Minibinder edits against a bacterial MbtH-like protein

A tryptophan on one of the target's strands presents its broad aromatic ring to the binder, in a site that also takes in an acidic helix and several loops. The target is a putative MbtH-like protein from bacteria, and the binder is a helical minibinder of 88 residues.

Target sequence: MSTREHTAGPRVQVVVNHEEQYSIWPADREPPAGWTPVGVAGPEEECLDWIEAHWTDLRPLSLRRAMGAERVAAP

Starting binder sequence: SKEMEEKAKKTIEIILKSEDPKEQIKAAKEFVKDVKKKIGYIAEIFERLLDRFEKQKGPVEELKVILPLAVKEILEFYDAFKKKLANQ

Modelled complex:
Amino acid sequence: MSTREHTAGPRVQVVVNHEEQYSIWPADREPPAGWTPVGVAGPEEECLDWIEAHWTDLRPLSLRRAMGAERVAAP
Amino acid sequence: SKEMEEKAKKTIEIILKSEDPKEQIKAAKEFVKDVKKKIGYIAEIFERLLDRFEKQKGPVEELKVILPLAVKEILEFYDAFKKKLANQ
């Protein structure tokens, strides 16, 4: 019954870097250089859940491309 | 910071020497706990990240590549967050 979170926790925003890695940042502050808001903000738990649902391959993008480049030669 | 950099280096050393995925993940989790003591709730994303690595049951050799990269990124993120939050 008490598992719903209406207003608990600080407001955060979801940010992403160029390696497609995700993190959170306070919603009312500018993210550090290299990190861009994805347009999702709200209670911390909701943003963490969003990241878990959308960041499915945890390898950095550059590593994924290096591994895939050995298998795919041309478009 | 110098203190957190030393902790990151020690964590990476444990990960690279270990042949036990549970030990590798535990070392990374302890590093994140130290980071959390300094930057608070922002570090909770890293706790979730490590839980996902643990659930994936990745092989030791993959963890020796991915976990050191994660620790280094967490350290750089920590430095950026601490400087940005302290100035804001």

Every structure here is predicted, and every outcome comes from comparing computed interfaces, with nothing measured. Each mutant is made from the current lead, the best design so far, and compared with it. Edits are always in the binder, and residues are the binder's unless marked as the target's.

Mutant 1. Q: R48, on helix 3, forms salt bridges with target E45, D49 and E52 and rests against target L48. True or false: R48Y is predicted to cost the binder some of its binding. A: True, and the predicted loss is large. The mutant cannot be placed on the target with confidence. A neutral ring probably cannot replace a positive charge beside this row of acidic side chains.

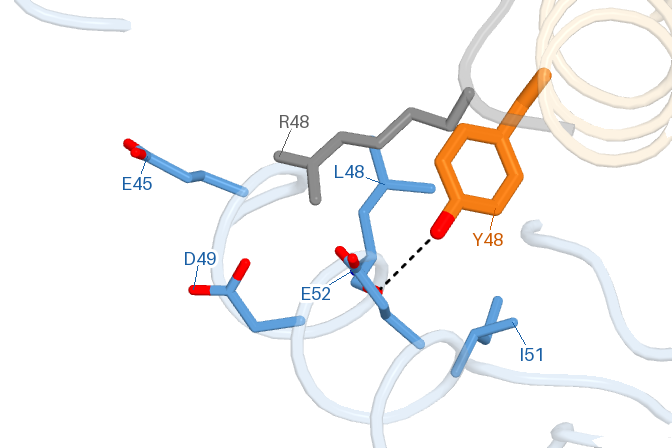
R48Y near target E45, L48, D49 and E52, with the old side chain in gray, the new one in orange and target residues in blue. Here and below, any dashes link polar atoms that lie close in one sampled model; the text follows the consensus of the predictions, so the two can differ.

Mutant 2. Q: One turn along from R48 and its salt bridges, R52 lies against target E52 and L58 and hydrogen-bonds to the backbone of target W55. Is predicted binding gained or reduced with R48W/R52N? A: Reduced. No reliable arrangement of the complex emerges. Tryptophan has no charge and asparagine may be too short to reach that backbone, so either edit could be responsible.

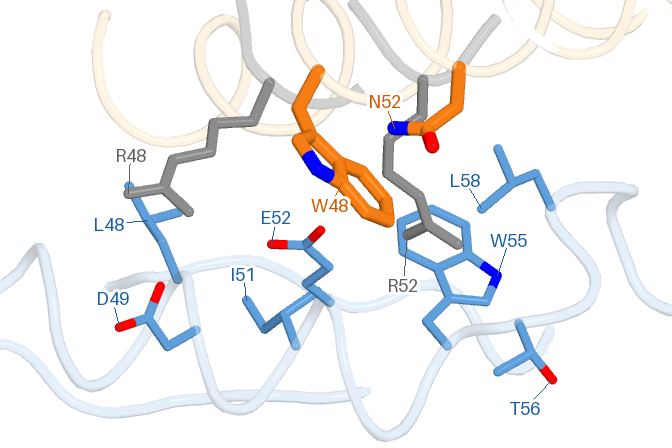
R48W/R52N beside target D49, E52, W55 and L58.

Mutant 3. Q: On helix 3, Y41 sits against target P10, V12 and E44, while Q56 only grazes target L58. Could you check whether Y41M/Q56A gives the target a stronger predicted partner than the current lead? A: No, a weaker one. Its position on the target is uncertain. Losing the tyrosine ring seems the likelier cause, since Q56 makes so little contact, but the edits are not tested separately.

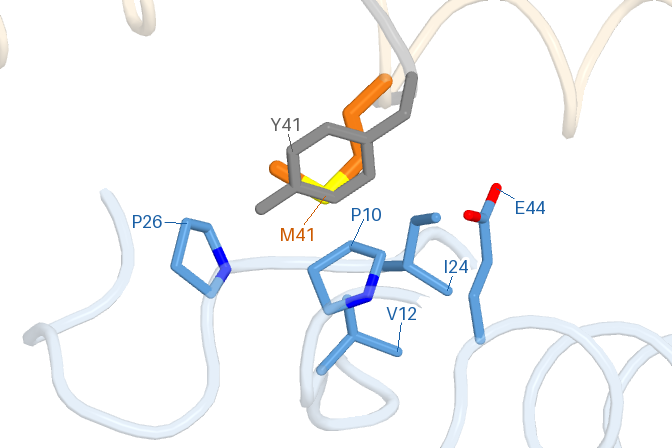
Y41M, laid onto the earlier design's pose, near target P10, V12 and E44.

Mutant 4. Q: I45, on helix 3, touches target S23, L48 and I51, and R52 reaches the backbone of target W55. True or false: I45T/R52I would lower the modelled binding. A: True, by a wide margin. The prediction settles on no clear binding mode. An isoleucine side chain at 52 cannot donate a hydrogen bond, and a polar threonine at 45 may sit poorly beside the target's nonpolar residues.

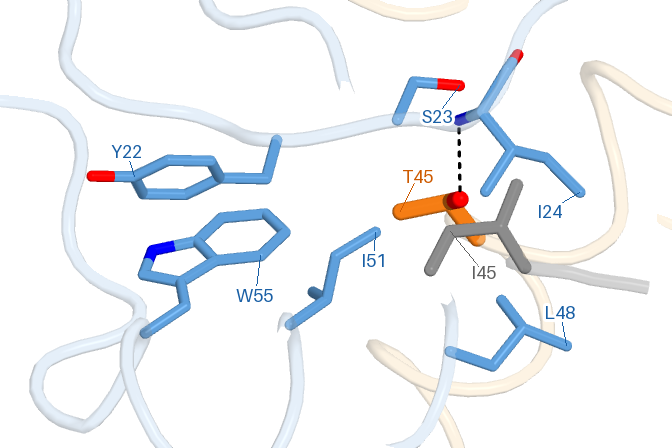
I45T among target S23, L48 and I51.

Mutant 5. Q: R48 pairs with the target's acidic helix, and R52 contacts target E52, W55 and L58. Does computed binding rise or fall with R48Y/R52Y? A: It falls steeply. The new contacts cannot be assigned reliably. R48Y alone already brings a large predicted loss, so this result says little about tyrosine at 52.

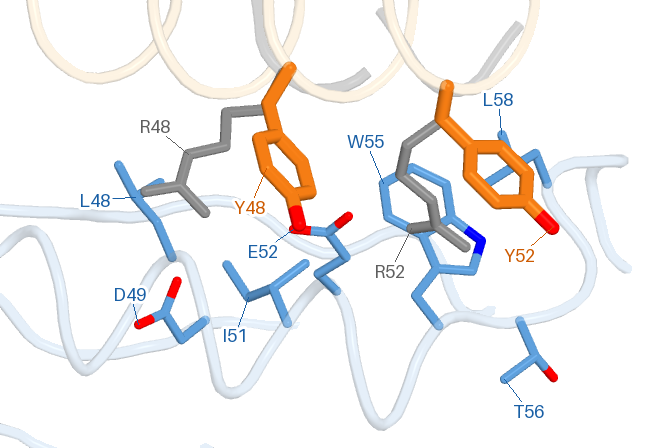
R48Y/R52Y, laid onto the earlier design's pose, beside target D49, E52, W55 and L58.

Mutant 6. Q: R52 bonds to the backbone of target W55, and V65, on helix 4, just brushes target L63. Is R52V/V65K expected to give the target a stronger partner than the current lead? A: No, a weaker one. The modelled placement is doubtful. Valine lacks arginine's reach and hydrogen-bond donors, and lysine may bring an unwelcome charge near the target leucine.

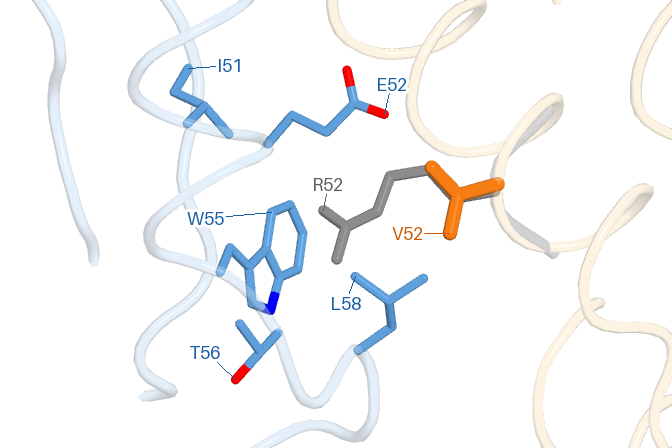
R52V, laid onto the earlier design's pose, near target E52, W55 and L58.

Mutant 7. Q: I45 meets both the target's strand, at S23, and its helix, at L48 and I51. True or false: I45A is predicted to cost the binder some of its binding. A: False; predicted binding improves greatly, and this mutant becomes the current lead. A45 touches only target S23, while V65 now settles against target L63. The branched isoleucine probably crowds this spot, and a single methyl group may let the whole binder seat better.

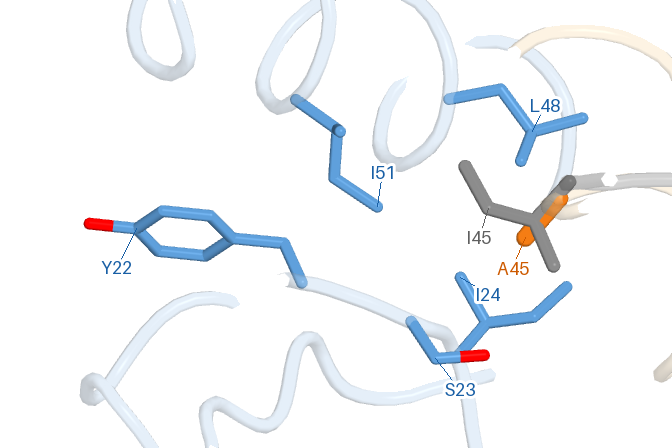
I45A with target S23, I24, L48 and I51.

Mutant 8. Q: In the current lead, Y41 rests on target P10 and V12, and F81, on helix 4, rests on target W25. Is predicted binding gained or reduced with Y41S/F81Y? A: Reduced. S41 hydrogen-bonds to target E44 but gives up both nonpolar contacts. Y81 stays on target W25, and F46 picks up target S23. The lost ring at 41 is a plausible cause, though the added hydroxyl at 81 may contribute.

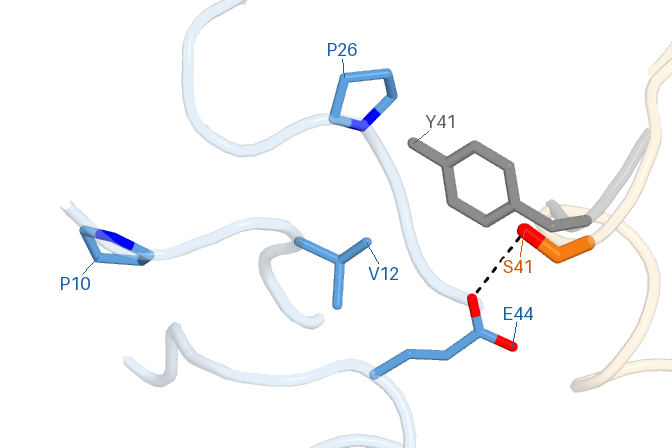
Y41S near target P10, V12 and E44.

Mutant 9. Q: On helix 3, I42 lies along target I24, W25 and P26, and L49 meets target W55 and L58. Could you check whether I42Y/L49F makes a stronger partner in the prediction? A: No, a much weaker one. Both rings keep the same neighbours, and E44, F46 and L85 gain contacts with target L48, S23 and W25, respectively. The contacts do not explain the loss; perhaps the extra bulk strains the fit.

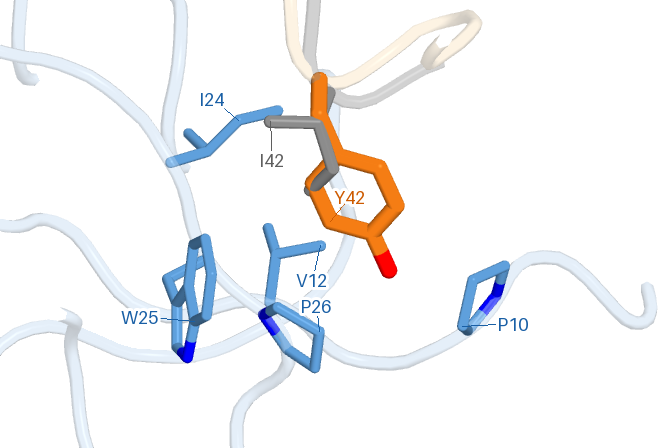
I42Y alongside target I24, W25 and P26.

Mutant 10. Q: L49 touches target W55 and L58. K84, on helix 4, lies against target W25, E30 and P32 and forms a salt bridge with that glutamate. True or false: L49V/K84R would reduce the computed binding. A: True, some is lost. V49 keeps only target W55. R84 retains target W25 and the salt bridge, and trades target P32 for a hydrogen bond to the backbone of target P31. Valine's shorter reach may be the main cost.

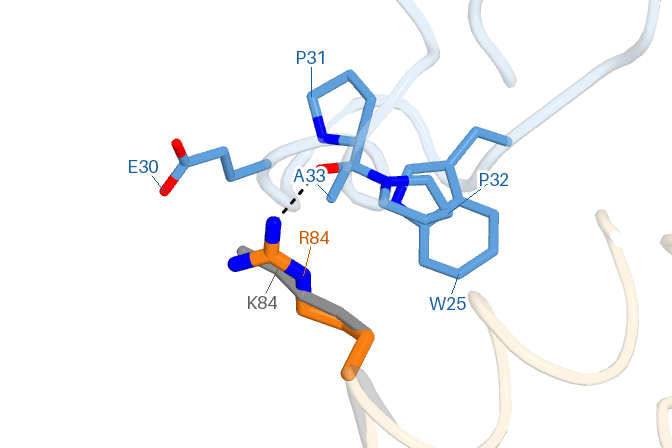
K84R beside target W25, E30, P31 and P32.

Mutant 11. Q: Y41 covers target P10 and V12, while R52 touches target E52 and L58 and bonds to target W55. Is modelled binding gained or reduced with Y41F/R52M? A: Sharply reduced. The complex is too uncertain for its contacts to be read. Phenylalanine preserves the ring, so suspicion falls on the loss of arginine's charged, hydrogen-bonding tip, although the tyrosine hydroxyl could matter too.

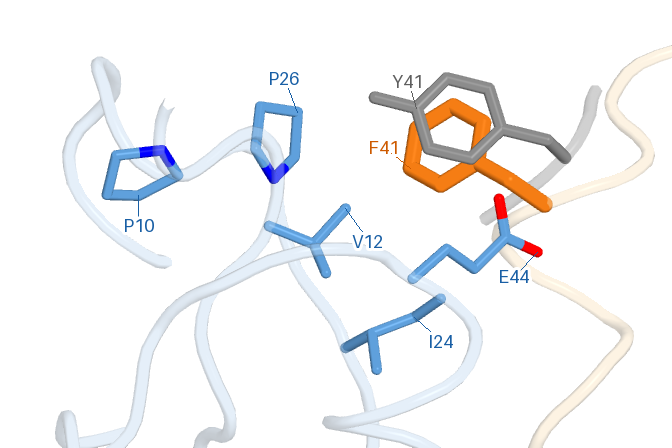
Y41F near target P10, V12 and E44.

Mutant 12. Q: I74, on helix 4, has no consistent contact with the target. Would I74A give the target a stronger predicted partner than the current lead? A: No, a far weaker one. A74 makes no lasting contact either, but E73 loses a hydrogen bond to target N17 and K84 leaves target W25. The isoleucine probably supports the binder's own fold, keeping helix 4 in position.

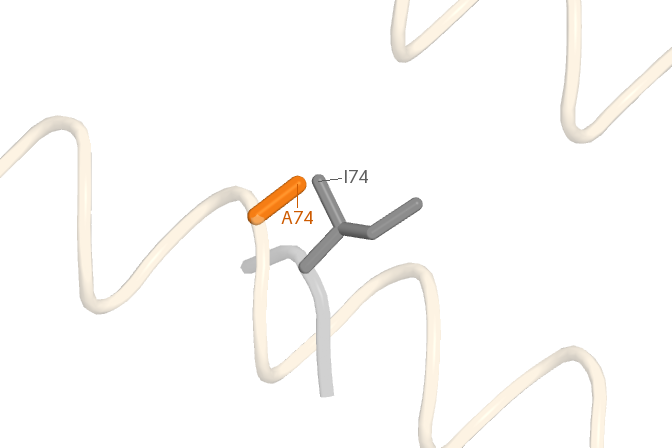
I74A, with no target residue close enough to be drawn.

Mutant 13. Q: F53, on helix 3, leans on target L58. True or false: F53L is expected to cost the binder some of its binding. A: False; predicted binding is about the same, and the current lead stays. L53 meets the same target leucine, which suggests that this nonpolar contact does not need an aromatic ring.

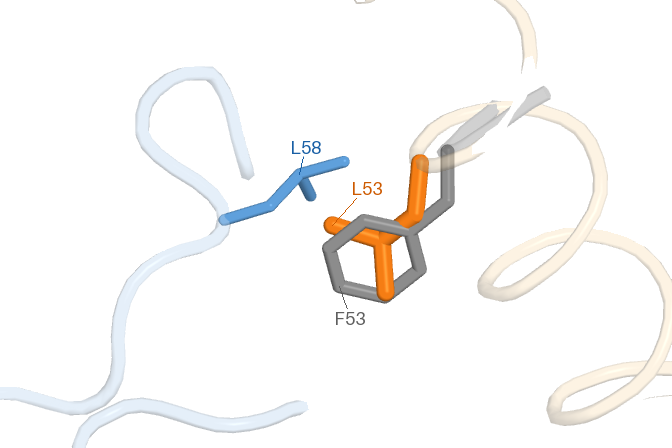
F53L next to target L58.

Mutant 14. Q: F53 contacts target L58, and E73, on helix 4, hydrogen-bonds to target N17 and touches target Q21. Does predicted binding rise or fall with F53N/E73K? A: It falls a long way. No dependable docking is found. Asparagine may be too polar for the leucine contact, and lysine reverses the charge at 73 and cannot accept a hydrogen bond. Either could account for the drop.

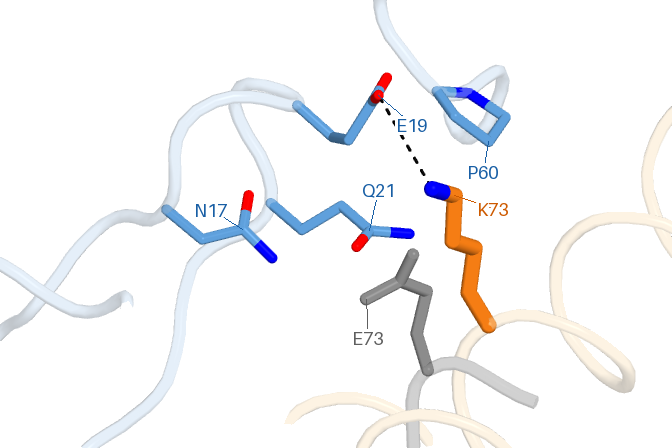
E73K near target N17, E19 and Q21.

Mutant 15. Q: F53 sits on target L58, while K84 touches target W25 and P32 and pairs with target E30. Could you check whether F53I/K84L gives the target a stronger modelled partner? A: Yes, a stronger one, and both edits join I45A in the current lead. I53 only skims target L58, and L84 lies against target W25 and R29. E62 gains target L63 and M67, E73 gains target W35, and I42 loses target I24. Leucine may suit the tryptophan ring well enough to offset the lost salt bridge, but neither edit can be credited alone.

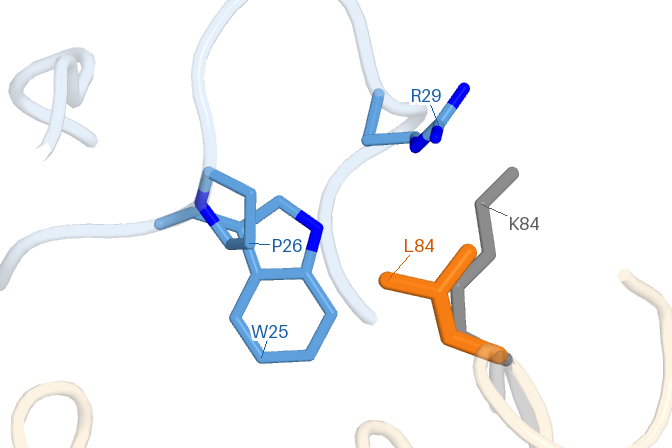
K84L, with the old binder laid onto the new pose, near target W25, P26 and R29.

Mutant 16. Q: I42 now touches target W25 and P26, and L84 touches target W25 and R29. True or false: I42V/L84E would weaken the predicted binding. A: True, it is weakened. V42 keeps both neighbours. E84 forms a salt bridge with target R29 but leaves target W25, and Y41 loses contact with target E44. The new charge pair apparently does not repay the thinner nonpolar cover around the tryptophan.

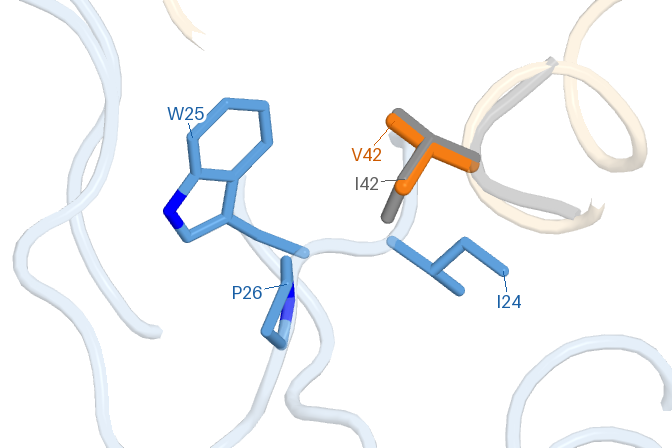
I42V alongside target I24, W25 and P26.

Mutant 17. Q: On helix 3, the binder's E44 sits near the target's like-charged E44, and F46 touches target S23. Is computed binding gained or reduced with E44L/F46Y? A: Reduced. L44 rests against target E44 and L48, Y46 keeps target S23, and Y41 loses target E44. Removing a repulsion ought to help, so the contacts offer only a partial explanation. Leucine may displace Y41, or the new hydroxyl at 46 may fit poorly.

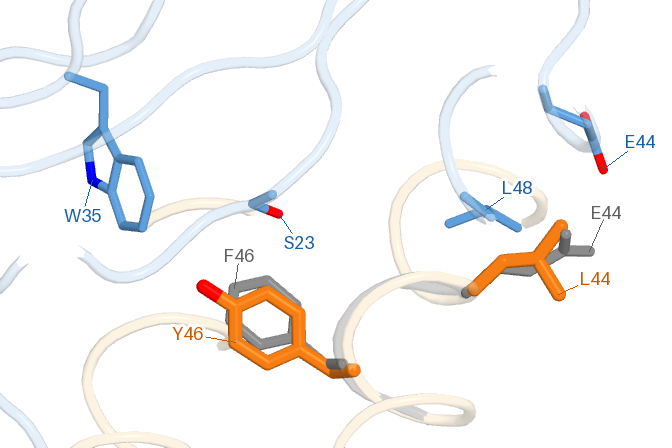
E44L/F46Y with target S23, W35, E44 and L48.

Mutant 18. Q: G58, in the loop between helices 3 and 4, makes no regular target contact, while E73 bonds to target N17 and touches target W35. Is G58F/E73N predicted to give the target a stronger partner than the current lead? A: Yes, a stronger one, and both edits are carried forward. F58 lies against target R59. N73 hydrogen-bonds to target Q21 and keeps target W35, which gains a hydrogen bond from E76. Aromatic rings pair well with arginine, and a neutral amide may suit the polar patch, but their shares in the gain are unknown.

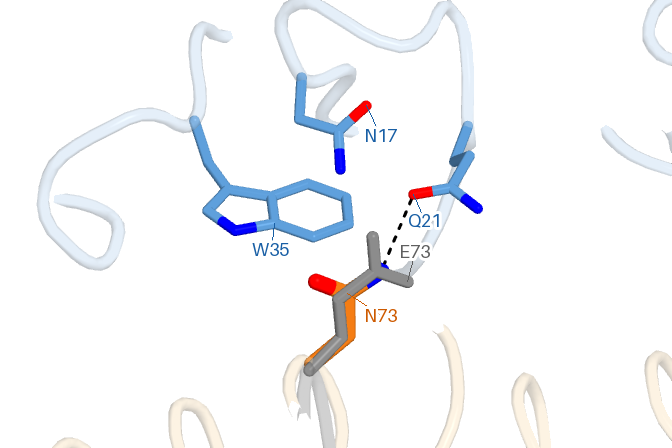
E73N among target N17, Q21 and W35.

Mutant 19. Q: R52 still touches target E52 and L58 and bonds to the backbone of target W55. True or false: R52Y would cost the binder some of its modelled binding. A: True, and the current lead is kept. Y52 touches and hydrogen-bonds to target E52 but loses the other two partners, and Q56 also comes off target L58. This single edit suggests that arginine's flexible reach ties helix 3 to the target's loop in a way a rigid ring does not.

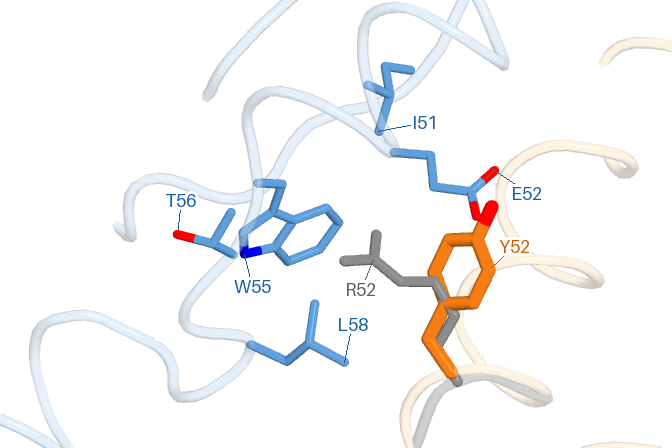
R52Y beside target E52, W55 and L58.

The best design overall is mutant 18, which carries I45A/F53I/G58F/E73N/K84L. Its interface is modelled with confidence, and it is predicted to bind far better than the start.

Final binder sequence: SKEMEEKAKKTIEIILKSEDPKEQIKAAKEFVKDVKKKIGYIAEAFERLLDRIEKQKFPVEELKVILPLAVKNILEFYDAFKKLLANQ

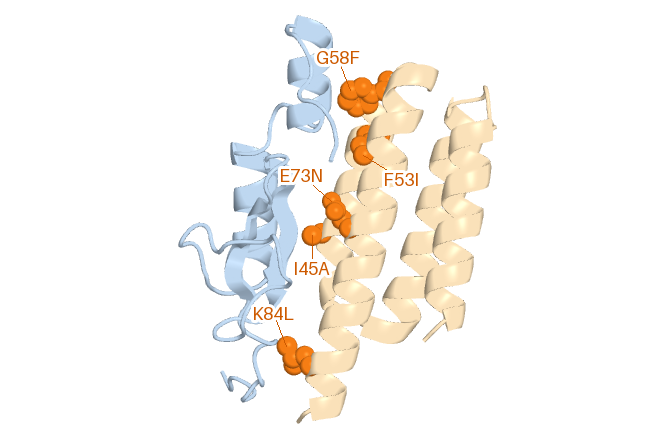
The whole final complex, with the target in pale blue, the binder in pale orange and the side chains that differ from the start as orange spheres.

On helix 3, the predictions favor two arginines: R48 for salt bridges with target D49 and E52, and R52 for the backbone of target W55. They favor a small side chain at 45, where alanine gives the only large gain in a single step. Around it they keep Y41 on target P10 and V12, I42 on target W25 and P26, and L49 on target W55 and L58, although these preferences rest on paired edits. Position 53 accepts a nonpolar side chain with or without a ring.

On helix 4, the favored design surrounds target W25 with nonpolar F77, A80, F81 and L84, places E62, V65 and I66 against target L63, and offers hydrogen bonds from N73 and E76 to target Q21 and W35. In the preceding loop, an aromatic residue at 58 reaches target R59.

The predictions argue against replacing either arginine, adding bulk at 42 and 49 together, or trimming I74 to alanine, even though it makes no steady contact with the target. They also caution against giving up nonpolar packing for a new hydrogen bond or salt bridge, since mutants that make this trade at 41 or 84 are predicted to bind less well.